# Binding the edge strand and neighbouring helices of a GNAT acetyltransferase

The binder covered a surface formed by the target's N-terminal strand and the helices beside it, a largely nonpolar patch bordered by charged side chains. The target was an acetyltransferase (GNAT) family protein from Roseobacteraceae, and the starting design was a 66-residue minibinder. All complexes were modelled, so both structures and binding outcomes are predictions rather than measurements.

Target sequence: MESPIIRRAIPSDAAAFTAAIRAAYGPWIDRLDGLPDVDAGVAEEIAQHPVWVAESRRSGRILGGLVLHLGSDTAKVANLAVCPDCGGRGIGRALMAAAEAHAHDKGYRRMTLSSHGDMTPTLRFYRKSGWAETGREGYRVFMEKAIG

Starting design: FGEELLAERKTSDNRILKASLQSDEDEPEDDFYQVLVIALNEKGEVEDWEFHLFSTKKEAMDFFNQ

A model of the two together, with the target as the first chain:
Amino acid sequence: MESPIIRRAIPSDAAAFTAAIRAAYGPWIDRLDGLPDVDAGVAEEIAQHPVWVAESRRSGRILGGLVLHLGSDTAKVANLAVCPDCGGRGIGRALMAAAEAHAHDKGYRRMTLSSHGDMTPTLRFYRKSGWAETGREGYRVFMEKAIG
Amino acid sequence: FGEELLAERKTSDNRILKASLQSDEDEPEDDFYQVLVIALNEKGEVEDWEFHLFSTKKEAMDFFNQ
């Protein structure tokens, strides 16, 4: 295990977080239709929205991260990416816990996300984390979680 | 998922530390230890939090006891 720290992202994390996103989605890019350009605009996301990263204590590598968009009524997990081969047990759980704690602290009662329907391990993770499917459209699965 | 609280303390610099075992019933090989560090402001409100993840109890408790 890389002994990671889950912390708020800073502007200098942008390049490393972009690399982590590419690593997480790389196995899927050529196999799935309908994946968005998930690695675009990371610096802007860090500047404009709450973002967390997982940083290895051993190497300083960014192992993953989460982008949260706070709407008028709900908080949306806009991206959650974790390097699949970095030995990062618990990184996804901790990133989600940080986002949920932040949204709850800001007064939100409900969170949303969408995910590609063929990314089965990701959907399983969300269900185990208490997310419930609310609908599907094309390749997209929409999910919701009550947090308060 | 499951959680077992191992220890909790408040520091002199106004932080709360919570050490726990985080478990996954379906995938026990994914169990890990965690120290949650919660920073409080002068009013006692949560200002920030960090999650520190470890593969062994010793590593987590060494961090917790610093």
């Amino acid at each position: 295990m890389e002994s990671p720290i889950i912390r708020r992202a800073i502007p200098s994390d942008a390049a490393a977080f972009t690399a982590a996103i590419r690593a997480a989605y790389g196995p899927w890019i050529d196999r799935l239709d309908g994946l968005p350009d998930v690695d675009a605009g990371v610096a802007e996301e860090i500047a404009q929205h709450p973002v967390w990263v997982a940083e290895s204590r051993r190497s300083g590598r960014i192992l993953g991260g989460l982008v949260l968009h706070l709407g008028s009524d709900t908080a949306k997990v806009a991206n959650l990416a974790v390097c699949p081969d970095c030995g990062g047990r618990g990184i996804g759980r901790a990133l989600m816990a940080a986002a949920e704690a932040h949204a709850h602290d800001k007064g939100y009662r409900r969170m949303t996300l969408s995910s590609h329907g063929d990314m089965t391990p990701t959907l399983r993770f969300y269900r185990k984390s208490g997310w419930a499917e609310t609908g599907r459209e094309g390749y997209r699965v929409f999910m919701e979680k009550a947090i308060g | 998922f499951g959680e077992e609280l191992l220890a909790e303390r408040k520091t002199s610099d106004n932080r709360i530390l919570k050490a726990s075992l985080q478990s996954d019933e379906d995938e026990p090989e994914d169990d890990f230890y965690q120290v949650l560090v919660i920073a409080l402001n002068e009013k006692g409100e949560v200002e920030d939090w960090e999650f520190h993840l470890f593969s062994t109890k010793k590593e987590a408790m060494d961090f917790f006891n610093q």

The binder's fourth strand paired with the target's edge strand, with backbone hydrogen bonds from binder F51 to target I6 and from binder L53 to target P4. Nearby, binder F1 and F32 lay against target R93, and an acidic binder loop faced target R124 and K128. Each candidate was made from, and compared with, the best design so far, called the template.

## The paired strands and the acidic loop

The first candidate carried H52M in the binder's fourth strand, where histidine had rested on target I5 and hydrogen-bonded to target R57. Predicted affinity decreased sharply, and the starting design remained the template. Methionine touched both residues without the hydrogen bond, while binder E50 gained contact with I5 and binder F63 lost contact with R57. A flexible chain may have suited this spot less well than a flat ring.

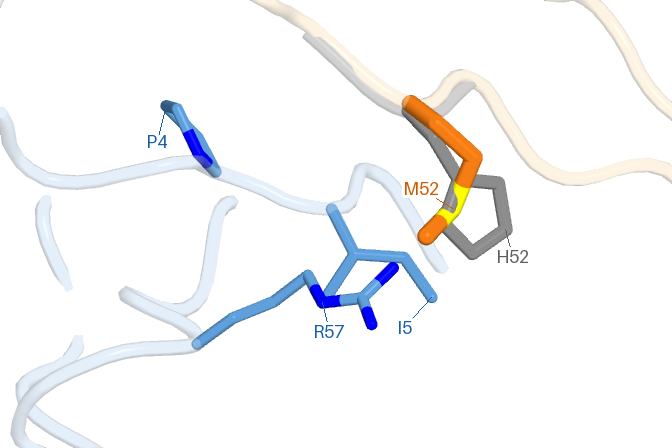
H52M beside target P4, I5 and R57, with the old side chain gray, the new one orange and target residues blue. In every panel, a dashed line is a polar contact in that particular model; the text follows the consensus of the predictions, so the two can differ.

Next came two loop substitutions, F1Y and D26F. Binder F1 had nestled among target R93, F125, K128 and S129, and D26 had formed salt bridges with target R124 and K128. The candidate scored below the template and was dropped. Y1 no longer touched F125, and F26 found no lasting partner, although binder E27 picked up a bridge to K128. Either the lost aromatic contact or the lost charge could have been responsible.

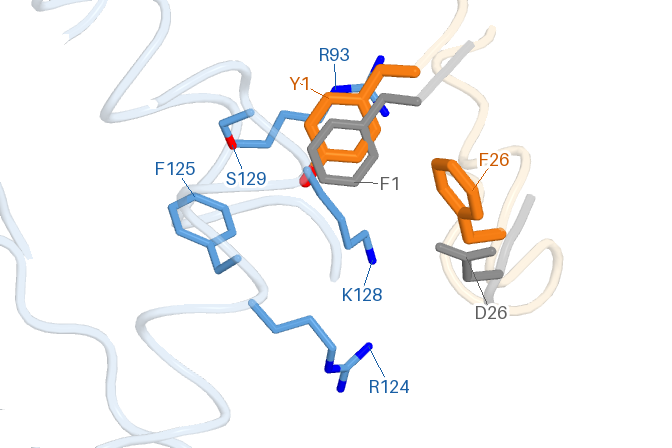
F1Y and D26F with target R93, R124, F125, K128 and S129.

D48N and F51Y both altered the fourth strand. D48 had only grazed target R8, whereas the F51 ring had lain across target I6, A94, A97 and A98. Predicted binding was improved, and both substitutions entered the template. The new residues touched the same partners as the old, so the contacts did not explain the gain or show which substitution mattered.

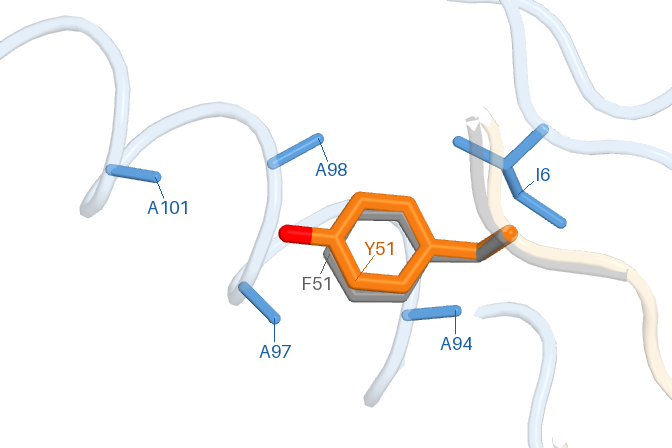
F51Y with target I6, A94, A97, A98 and A101.

The following candidate combined D31N with H52Y. Binder loop residue D31 had made a backbone hydrogen bond to target R89, and H52 had contacted target I5 and R57. It ranked higher and became the template. Y52 lay against I5 and R57 without histidine's hydrogen bond, binder E50 came into contact with I5, and N31 only brushed R89 in this model. That suggested a ring at position 52 mattered more than its hydrogen bond, though D31N may have contributed.

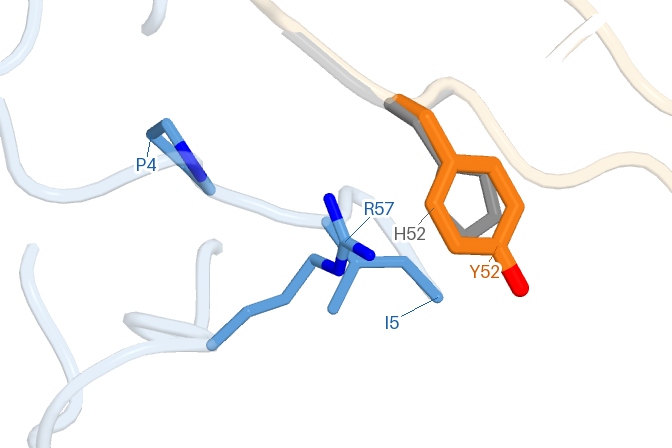
H52Y next to target P4, I5 and R57.

## The flanks of the strand pair and the target's R89 loop

D26E was tried together with E50F. In the template, binder D26 had formed a salt bridge with target K128, and E50 had leaned on target I5. The pair was predicted to be deleterious and was not kept. E26 bridged to target R124 instead, F50 touched target I5 and R7, and binder W49 lost contact with target D105. The extra packing may not have made up for removing an acid near R7, but the shifted salt bridge could also have counted.

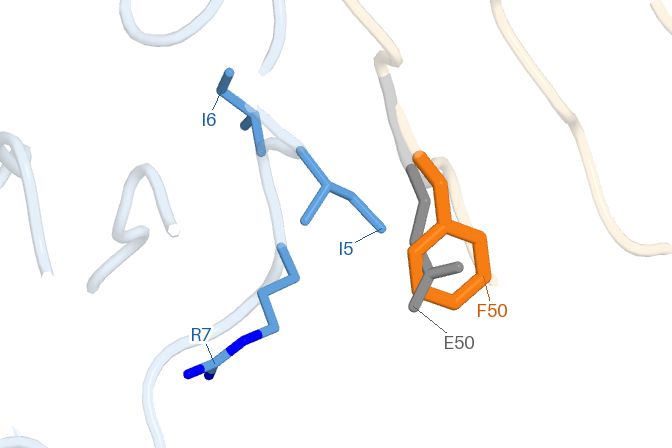
E50F alongside target I5, I6 and R7.

E50V and S55D replaced the glutamate on target I5 and a loop serine that had touched target M1. Predicted binding was reduced, so the template stayed. D55 hydrogen-bonded to the M1 backbone and formed a salt bridge with target R89, but V50 hardly reached target I5 or I6. The loss at position 50 possibly outweighed the new polar contacts.

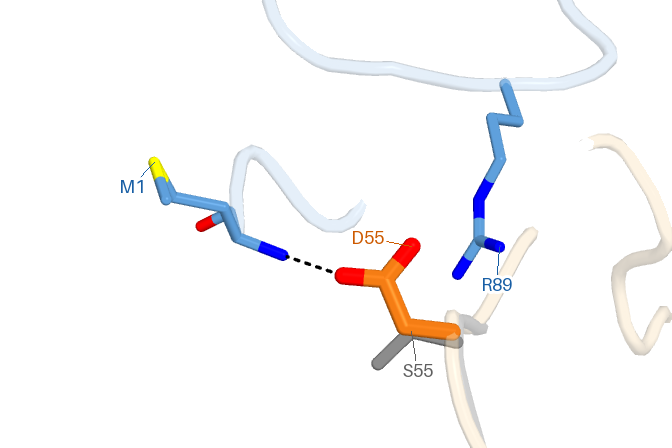
S55D with target M1 and R89.

F32Y added a hydroxyl to a ring on the binder's third strand that had covered target R89, G90 and R93. It was predicted to be neutral and was not adopted. Tyrosine covered the same residues, suggesting that the ring did the work and the hydroxyl added little.

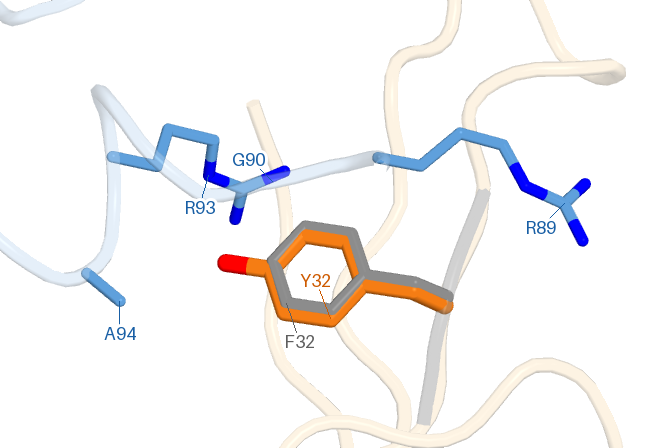
F32Y against target R89, G90, R93 and A94.

E50Q, made alone, turned the acid resting on target I5 into an amide of similar size. This candidate ranked lower, and E50 was retained. Glutamine still touched I5, so the contacts offered no explanation. One possibility was that the negative charge helped at a distance, through attraction to target R7.

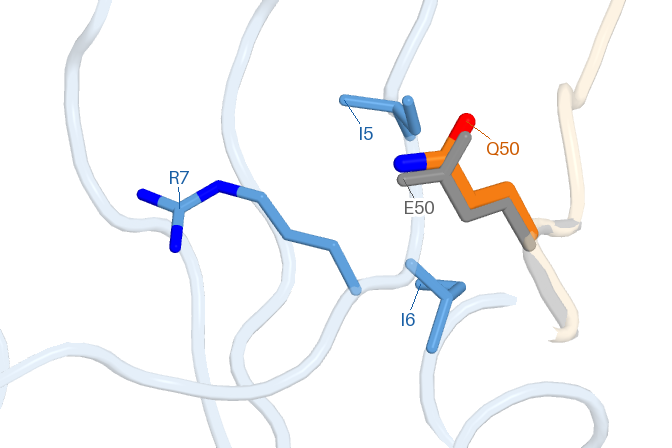
E50Q near target I5, I6 and R7.

L53M and S55Y came next. Binder L53 had sat in a nonpolar pocket made by target P4, I6, G90, I91 and A94, and S55 had touched target M1. The candidate scored far below the template and was discarded. M53 kept the pocket contacts and added a backbone hydrogen bond to target R57, while Y55 touched target M1, G88 and R89 and hydrogen-bonded to the R89 backbone. However, binder G2 and Q22 lost their hydrogen bonds to target R93, so the new side chains may have unsettled the neighbouring interface.

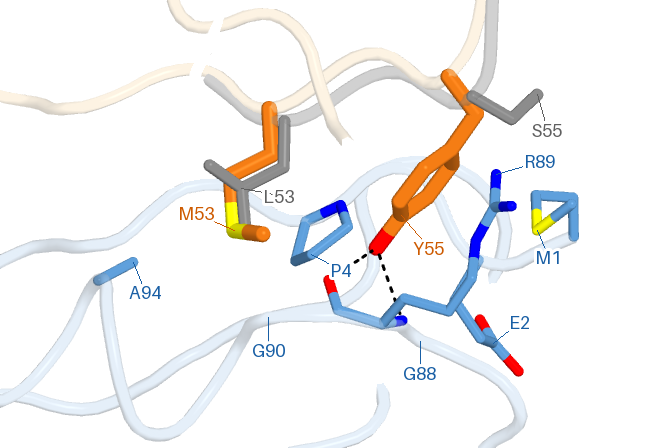
L53M and S55Y among target M1, P4, G88, R89, G90 and A94.

## The helix face

W49R replaced a fourth-strand tryptophan that had lain against A101 and D105 on the target's helix. Predicted affinity increased, and R49 was carried forward. Arginine kept the contact with A101 and formed a salt bridge with D105. Its aliphatic stem probably covered the alanine while its charged tip gave the aspartate a better partner than an indole ring.

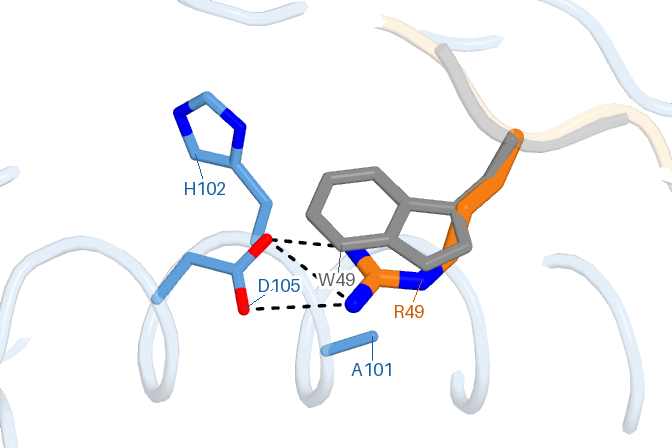
W49R facing target A101, H102 and D105.

R49Q and Y51V then changed that arginine, with its bridge to target D105, and the tyrosine that had spanned target I6, A97 and A98. Predicted binding was reduced, and neither was kept. Q49 had only a glancing contact with I6. V51 preserved the strand pairing and touched I6 but fell short of the helix, and binder L53 lost contact with target I6 and G90. Losing reach to the helix at both positions was the likely cost.

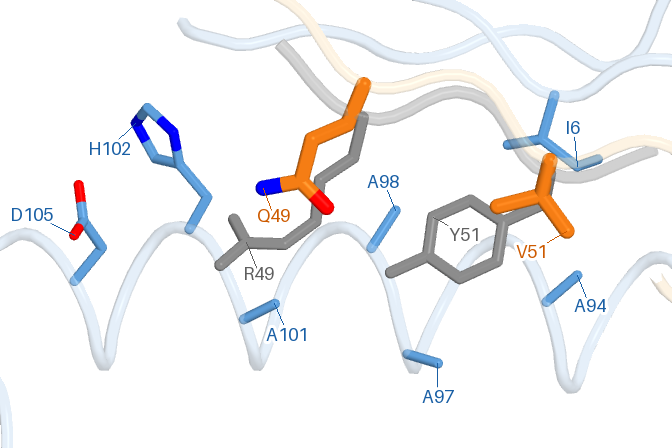
R49Q and Y51V with target I6, A94, A97, A98, A101 and D105.

Another candidate paired F32V with L53R. F32 had covered target R89, G90 and R93, and L53 had filled the pocket between the target's strand and helix. It ranked far lower and was rejected. The model could not place this binder reliably, so no new contacts could be assigned. Putting a charge into a nonpolar pocket was a plausible cause, as was removing the ring at position 32.

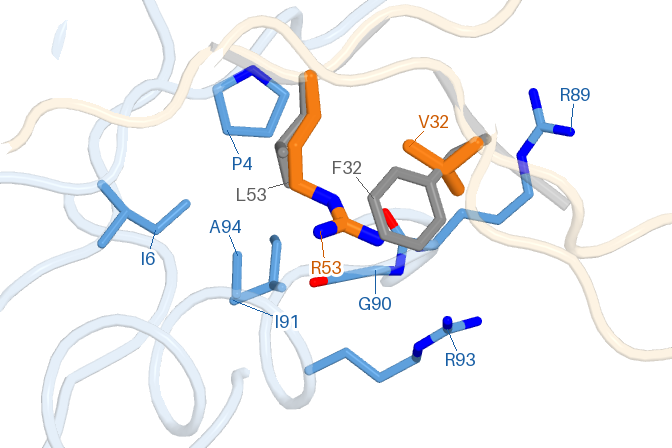
F32V and L53R laid onto the template's pose, with target P4, I6, R89, G90, I91, R93 and A94.

D26N and Y51R altered the aspartate bridged to target K128 and the tyrosine over target I6, A97 and A98. Predicted binding was essentially unchanged, and the template stood. N26 scarcely met K128. R51 kept the backbone pairing and touched target I6, A94 and A97, while binder L53 lost contact with target G90. Unless opposing effects cancelled, a long side chain could apparently stand in for the ring, and the D26 salt bridge was dispensable.

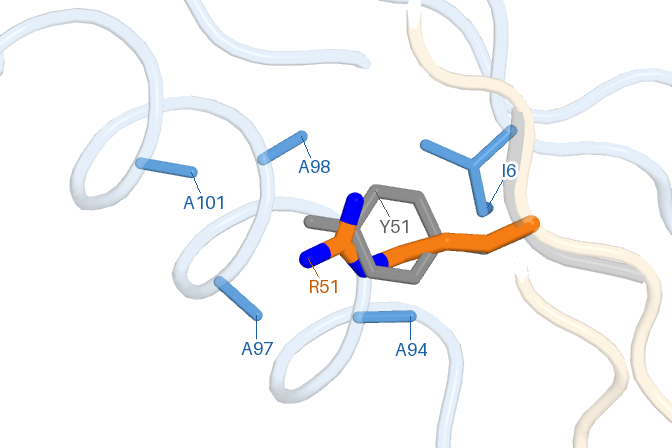
Y51R over target I6, A94, A97, A98 and A101.

## Target R93, the nonpolar pocket and the rim

Q22M replaced a glutamine on the binder's second strand that had hydrogen-bonded to target R93. The candidate scored about level with the template and was not taken forward. Methionine rested against R93 instead, binder E27 gained a salt bridge with target R124, and binder E29 lost its backbone hydrogen bond to target R89. These exchanges seemed to balance.

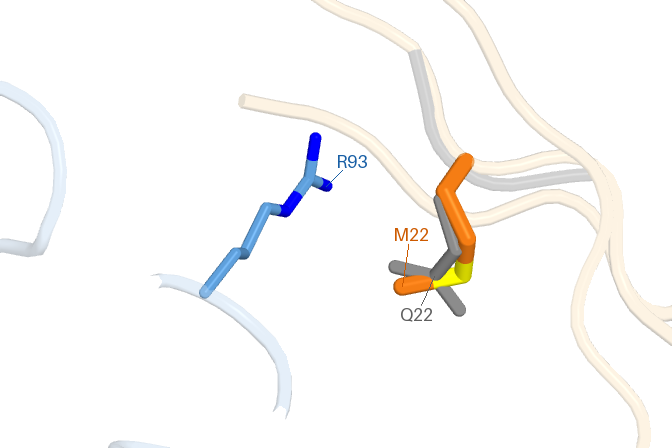
Q22M beside target R93.

Y52W and L53V enlarged the ring lying on target I5 and R57 and shortened the leucine in the pocket. Predicted affinity decreased, and both were set aside. W52 kept tyrosine's partners. V53 held the strand pairing and gained a backbone hydrogen bond to R57, but of the target's pocket residues it touched only P4. The underfilled pocket was the likelier cause, although neither substitution was tested alone.

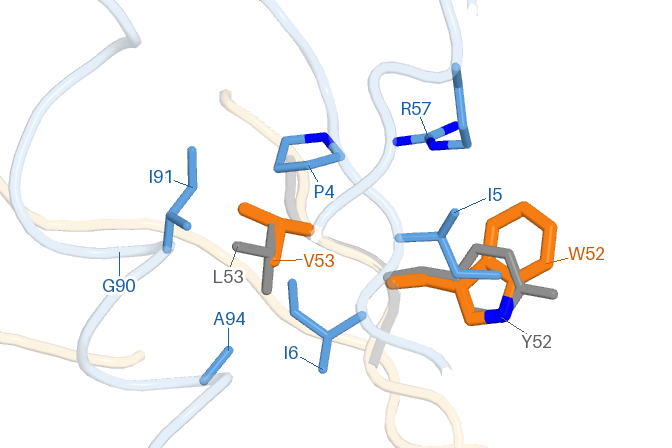
Y52W and L53V with target P4, I5, I6, R57, G90, I91 and A94.

L21F and E29D changed a second-strand leucine that had no persistent target contact and a loop glutamate with a backbone hydrogen bond to target R89. Together they were predicted to be neutral, and the template was retained. F21 also stayed clear of the target, and D29 only skimmed R89, suggesting that this hydrogen bond contributed little.

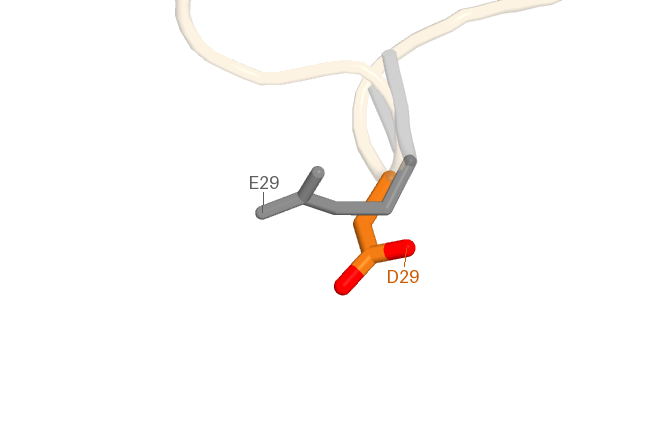
E29D, with no target residue close enough to be drawn.

## The interface as a whole

The best design overall was the candidate that introduced W49R. It carried D31N, D48N, W49R, F51Y and H52Y, ranked far higher than the starting design, and had a confidently modelled interface.

Final design: FGEELLAERKTSDNRILKASLQSDEDEPEDNFYQVLVIALNEKGEVENREYYLFSTKKEAMDFFNQ

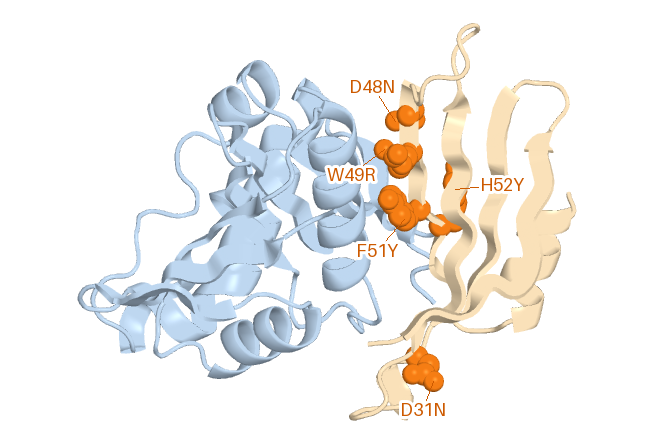
The final complex, with the target pale blue, the binder pale orange and side chains that differ from the start as orange spheres.

The predictions favored a binder strand paired with target P4 and I6 through the backbone of positions 53 and 51. Along that strand they favored arginine at 49 opposite target D105, glutamate at 50, and tyrosine or another side chain long enough to reach the helix at 51. Position 52 did best with a ring such as tyrosine against target I5 and R57, and position 53 with leucine filling the pocket. Binder rings at 1 and 32 around target R93, and an acidic loop facing target K128, completed the interface.

The predictions argued against removing the charge at binder position 50 or placing methionine at 52. Less certainly, because the substitutions came in pairs, they also disfavored shorter side chains at 49 and 51, and a smaller, more flexible or charged residue at 53. Added contacts at the rim, as at position 55, did not rescue candidates that also altered E50 or L53.